The starting design was a helical minibinder modelled against a PadR-family transcriptional regulator from Saccharomonospora viridis.

Target: METSQLLKGVLDLAVLAVLRHEDGYGYDVVRRLRKAGLDEVGDASVYGTLRRLYKAGLLTTYVVASEEGPHRKYYSLNELGRARFVESAKTWRGFAATMERLLGEEL

Starting design: GRRRALRLLRRLLRRLRRTGDAHEGYQEAYDIIDEEAPISVINRLLEQFGIDEELDEEDVSEEEYDEALDEIAENVKTAEDWIEAMIEAAER

Structure prediction before any mutation:
Amino acid sequence: METSQLLKGVLDLAVLAVLRHEDGYGYDVVRRLRKAGLDEVGDASVYGTLRRLYKAGLLTTYVVASEEGPHRKYYSLNELGRARFVESAKTWRGFAATMERLLGEEL
Amino acid sequence: GRRRALRLLRRLLRRLRRTGDAHEGYQEAYDIIDEEAPISVINRLLEQFGIDEELDEEDVSEEEYDEALDEIAENVKTAEDWIEAMIEAAER
Repeated sequence: METSQLLKGVLDLAVLAVLRHEDGYGYDVVRRLRKAGLDEVGDASVYGTLRRLYKAGLLTTYVVASEEGPHRKYYSLNELGRARFVESAKTWRGFAATMERLLGEEL
Repeated sequence: GRRRALRLLRRLLRRLRRTGDAHEGYQEAYDIIDEEAPISVINRLLEQFGIDEELDEEDVSEEEYDEALDEIAENVKTAEDWIEAMIEAAER
């Protein structure tokens, strides 16, 4: 089973986790996911996830002008998004603990 | 509509090729699709990538629409490929 298949179930949580630490535009999110070791996820999928989270009301956006490059739309985790992160992280931790028990019980 | 989506996507592709700004390419492509493209364009994208699904233009949920876009996105490697696929789907 490829890491990318595992990621399909948790990409929303990974993106929320990145934005919880610091606002970013789409490339920031891609870069931070890769730095964390999730470099098999496609860029189009990350931007699609940002789109879905924004539509769900979990993110706000603002534009930052740059003298050296294009204007960038930044994503910020709002209060509802932070609540969703906490809830989703709790669900993930419970699932991961169950899997660790199953994987460690027998050889 | 389809015609406006096509004009906007072509403009975006030209800008992407000139600037190399893949990140604005992805973001604006999604915005154009969401704001301008009829469901028939999404169905053509699904067909182009060999995804055996079809959305009902009269009865599609937001969840079904988003899942279709997610499956399509898994099949593209670059912003240019993404935008080119959208253009092809929007053409008659």

The binder sat mainly on its second and fourth helices. From helix 2, H23, Y26, Q27 and Y30 gathered around the target's Y47, in a helical stretch that also presented A44 and G48. Acidic binder residues, including D34 on helix 2 and E62, D66 and D70 on helix 4, paired with the target's R51, R52 and K55, while others reached its K8, R72 and K73. All structures and binding outcomes here were computed, and none was tested experimentally.

The first mutant, Q27R+D70L+A73L, had sharply reduced predicted binding. The model could not place it reliably, so only the old contacts offered clues. The binder's Q27 had lain against the target's Y47 and K73 and hydrogen-bonded to its Y75, and arginine may have been repelled by that lysine. Leucine at binder position 70 could not keep the salt bridge to target R52, and at 73 it added bulk beside target A44.

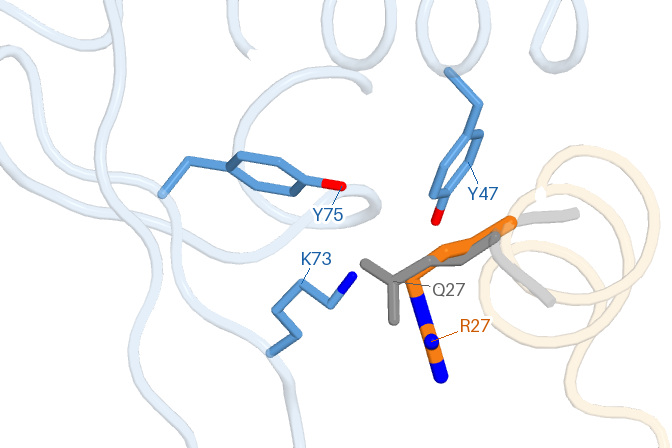
Q27R laid onto the earlier design's pose near target Y47, K73 and Y75, with the old side chain gray, the new one orange and target residues blue. The close-ups each come from a single predicted structure, whose polar contacts are dashed; the text goes by what most predictions agree on, which may be fewer bonds.

H23Q+D70W+V76Y was also far less likely to bind, by the model, and had no dependable pose. It replaced the histidine that touched target Y27 and hydrogen-bonded to target Y47, removed the acid facing target R52, and put a large ring where a loop valine had met target A44. Any of these could have contributed.

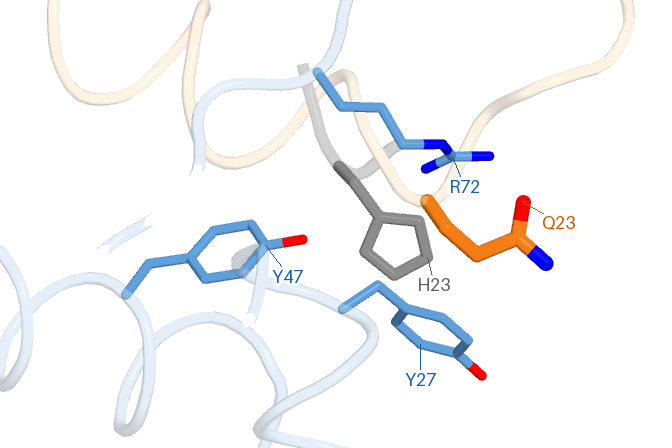
H23Q with target Y27, Y47 and R72.

With E24A+Y26I+D34P, predicted binding was greatly reduced and the placement became uncertain. The binder's E24 had only grazed target P70, H71 and R72, but its Y26 had covered target D43, A44 and Y47, which a branched isoleucine might do poorly. Proline at binder position 34 gave up a salt bridge to target R51 and, lacking a backbone NH, may have disturbed helix 2.

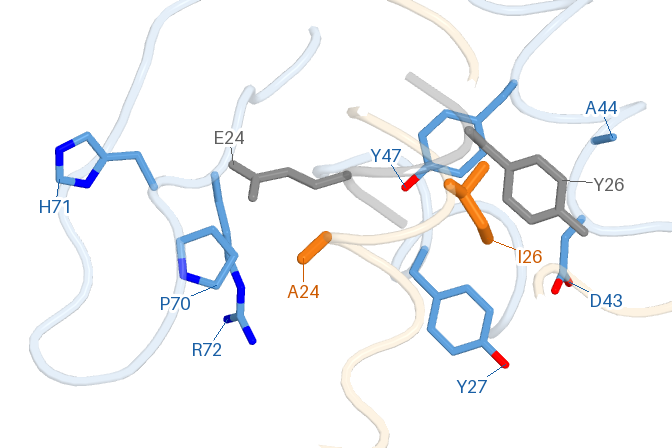
Y26I and E24A with target residues including D43, A44, Y47 and R72.

The model rated E24R+Y30R+Y65R much less likely to bind and found no convincing arrangement for it. The binder's Y30 had rested on target Y47, G48 and R51 and hydrogen-bonded to the backbone of target A44, whereas its Y65 had only brushed target R51 and K55. All three arginines were introduced near basic target residues, so repulsion plausibly compounded the loss of the Y30 ring.

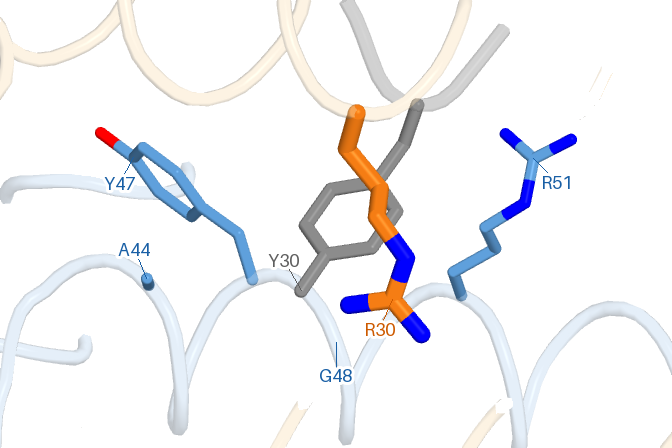
Y30R with target A44, Y47, G48 and R51.

Y26R alone reduced predicted binding steeply, leaving no trustworthy pose. Arginine might have paired with the target's D43, but any such attraction was evidently insufficient. The likely reading was that the surface formed by target D43, A44 and Y47 suited a flat aromatic ring better than a flexible, charged chain.

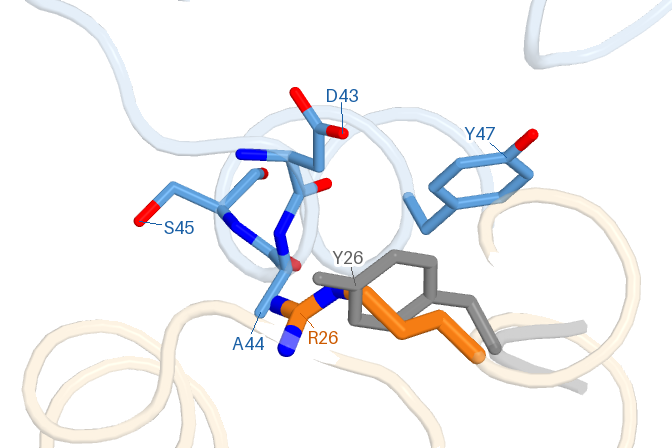
Y26R laid onto the earlier design's pose near target D43, A44, S45 and Y47.

Another single mutation, D66K, made binding far less likely by the model, which again could not settle on a placement. From helix 4, the aspartate had formed salt bridges with target R51 and K55 while touching target R52. Reversing its charge probably turned attraction into repulsion in the middle of this basic patch.

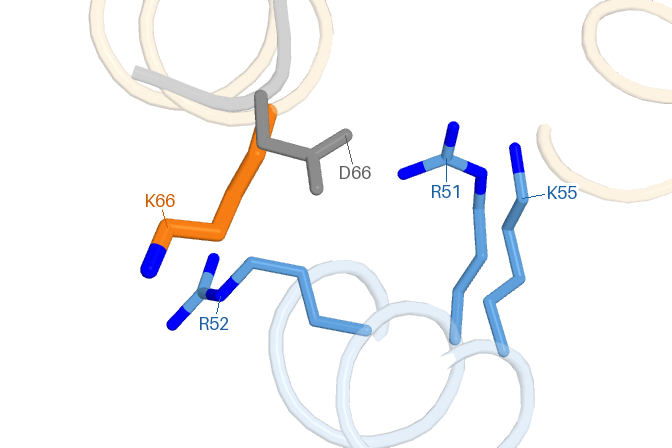
D66K with target R51, R52 and K55.

Predicted binding was heavily reduced for E24M+D34L+E62R, whose position on the target was unresolved. Besides changing the peripheral E24, it removed the binder acids that had paired with target R51 and K55 and set an arginine in place of the latter. The result fitted a need for negative charge along this face, although no mutation was isolated.

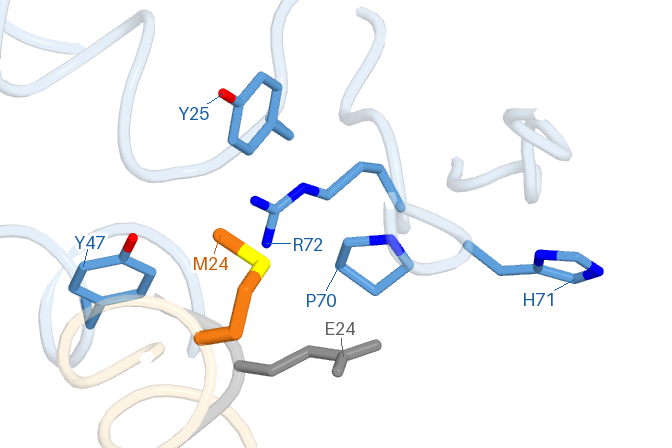
E24M laid onto the earlier design's pose near target Y25, Y47, P70, H71 and R72.

E24L+Y30T+D34W likewise showed a large reduction in predicted binding and could not be positioned with confidence. Threonine was probably too short to replace the binder's Y30 across target Y47 and G48 or to reach the backbone of target A44. Tryptophan could in principle stack against target R51, but could not reproduce the aspartate's salt bridge.

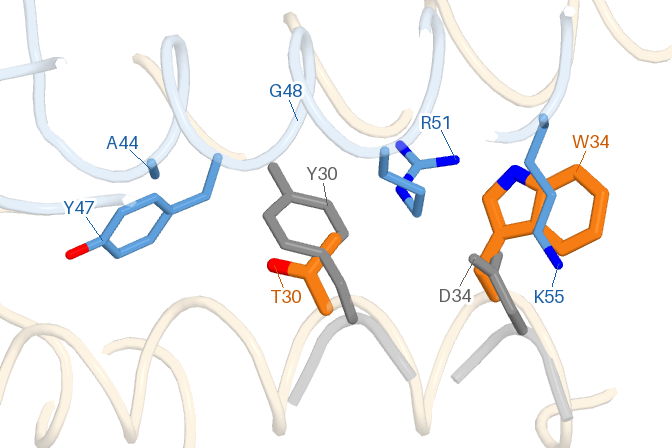
Y30T and D34W with target A44, Y47, G48, R51 and K55.

D34E+Y65W+E74Y was much less likely to bind, by the model, although it did adopt a pose. The binder's longer E34 paired with both target R51 and K55, W65 made no lasting contact, and Y74 leaned on target K8 and S45 without the former salt bridge. Binder D31 switched from target K73 to R51, and binder E71 picked up target K8. Meanwhile, binder D66 lost its bridge to target R51 and binder Q27 left target Y47. The new pairings may simply have displaced better ones.

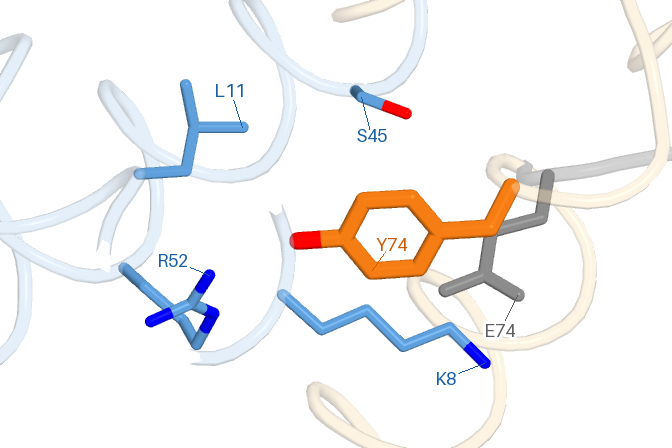
E74Y with target K8, L11, S45 and R52.

For E24A+Y26F+Q27H, predicted binding was reduced, though less severely. The binder's F26 kept the tyrosine's contacts with target D43, A44 and Y47, and its A24 had no stable partner. Histidine at binder position 27 still touched target K73 but lost target Y47 and the hydrogen bond to target Y75, and binder D31 lost its bridge to target K73. These losses made Q27H the likeliest cause.

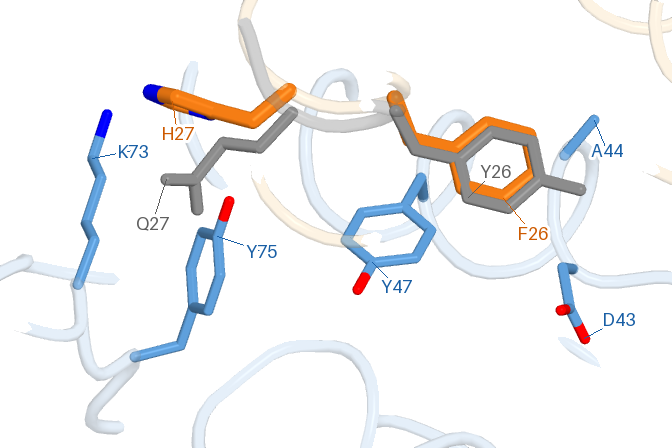
Q27H and Y26F with target D43, A44, Y47, K73 and Y75.

Y26F+Q27E+E28R improved predicted binding and became the best design so far. The binder's F26 again preserved the ring contacts, suggesting that the hydroxyl was dispensable. Its E27, nearly the shape of glutamine, kept target Y47 and the hydrogen bond to target Y75, and formed a salt bridge to target K73 as binder D31 lost its own. Binder H23 also gained contact with target R72, while R28 had no consistent partner. Q27E offered the clearest explanation, but was not tested alone.

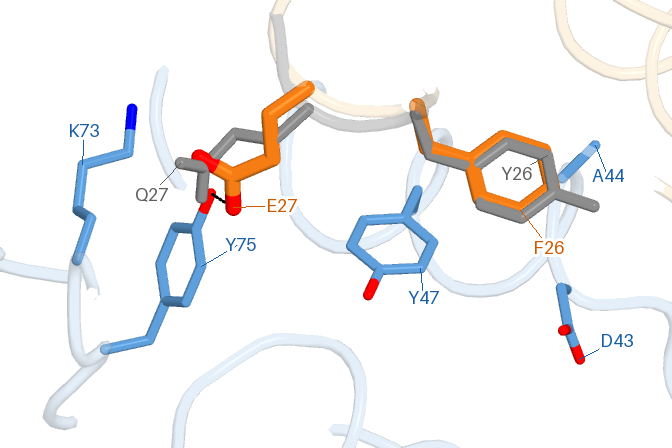
Q27E and Y26F with target D43, A44, Y47, K73 and Y75.

Added to that design, E24Q+E74A+W82F improved predicted binding further, and all three mutations were carried forward. The contacts did not explain the gain. The binder's Q24 only skimmed target P70 and H71, its A74 gave up the bridge to target K8 for a faint touch on S45, and its F82, in helix 5, lost a marginal contact with target A44. Binder H23 shifted from target Y25 and R72 toward target Y27, and binder E27 lost its bridge to target K73.

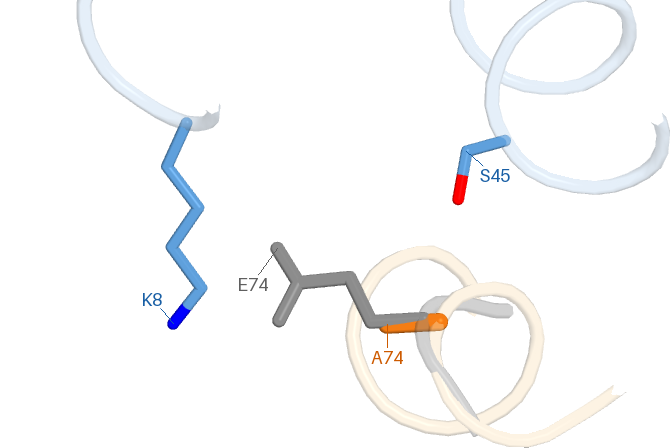
E74A with target K8 and S45.

H23D, made on that background, was more likely still to bind, by the model, and took over as the best design so far. The histidine had touched target Y27 and Y47, hydrogen-bonding to the latter. Aspartate kept that bond, added one to the backbone of target Y27, formed a salt bridge with target R72 and nestled against target Y25. Binder E27 also regained its bridge to target K73 and settled against target Y75. This gain belonged to a single mutation, probably because a short carboxylate could serve both the hydrogen-bond donors and the nearby arginine.

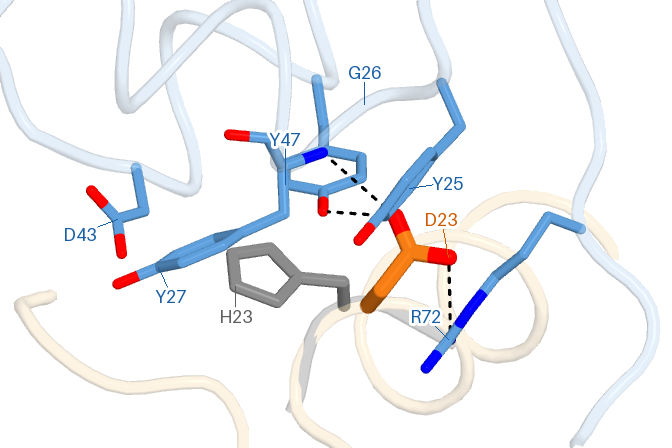
H23D with target residues including Y25, Y27, Y47 and R72.

A73G left predicted binding essentially unchanged and was not kept. The binder's alanine had rested on target A44, whereas glycine only grazed target A44 and S45; elsewhere, binder D23 gained contact with target Y27. The methyl group apparently contributed little.

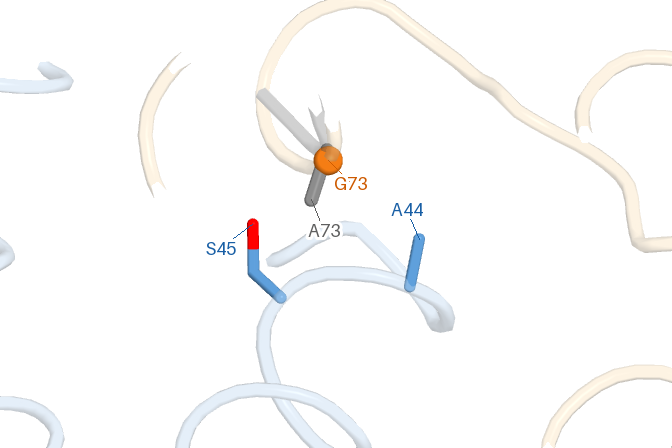
A73G with target A44 and S45.

Against the best design so far, D23W+E27W+D70W had drastically reduced predicted binding and no credible pose. The three binder acids had paired with target R72, K73 and R52, respectively. Tryptophans removed those charges and probably crowded the hydrogen bonds around target Y47 and Y75.

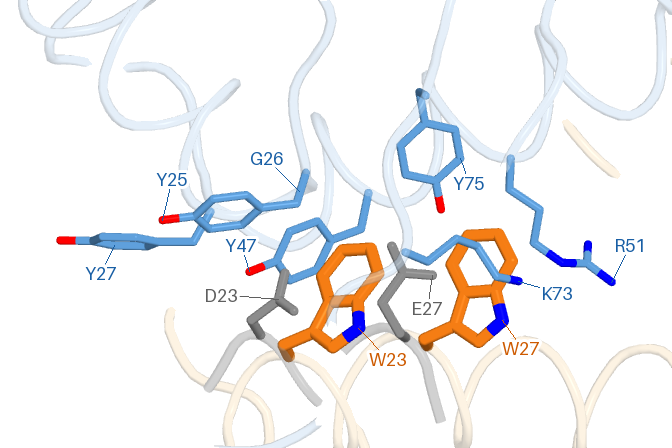
D23W and E27W with target residues including Y27, Y47, K73 and Y75.

Y65D+L69E+A73Y was far less likely to bind, by the model, and its placement was also uncertain. The binder's Y65 and L69 had made only glancing contact with target R51, so acids there might have seemed compatible. They may instead have weakened the binder's own core, or the tyrosine at 73 may have collided with target A44. These possibilities could not be separated.

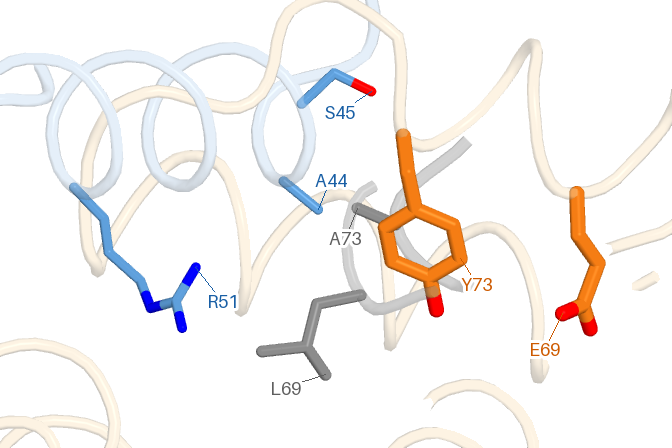
A73Y and L69E laid onto the earlier design's pose near target A44, S45 and R51.

The best design overall carried H23D+E24Q+Y26F+Q27E+E28R+E74A+W82F. Its predicted binding was greatly improved over the start, and its interface was modelled with confidence.

Final design: GRRRALRLLRRLLRRLRRTGDADQGFERAYDIIDEEAPISVINRLLEQFGIDEELDEEDVSEEEYDEALDEIAANVKTAEDFIEAMIEAAER

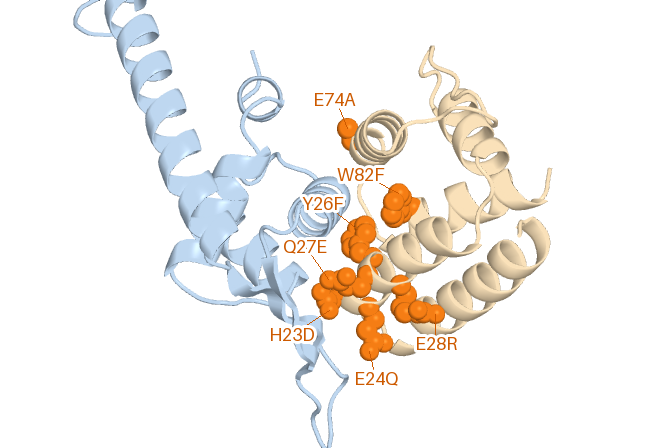
The whole final complex, with the target pale blue, the binder pale orange and side chains that differ from the start as orange spheres.

For this target, the predictions favored aromatic rings around its A44 and Y47, flanked by acids facing its basic residues. Binder position 26 accepted phenylalanine or tyrosine, and tyrosine at 30 supplied both a ring and a hydrogen bond to the target backbone. Aspartate at binder position 23 suited the site formed by target Y25, Y27, Y47 and R72, with binder D21 also pairing with that arginine. Glutamate at binder position 27 fitted target K73 and Y75. Binder D34, E62, D66 and D70 matched target R51, R52 and K55, although only D66 was tested alone. Alanine or glycine served at binder position 73, and the salt bridge to target K8 appeared dispensable.

The predictions most clearly disfavored arginine at binder position 26 and lysine at 66. On the weaker evidence of combined mutations, they also argued against replacing Y30, exchanging the central acids for bulky or basic residues, putting proline in helix 2, and enlarging position 73 beside the target's A44.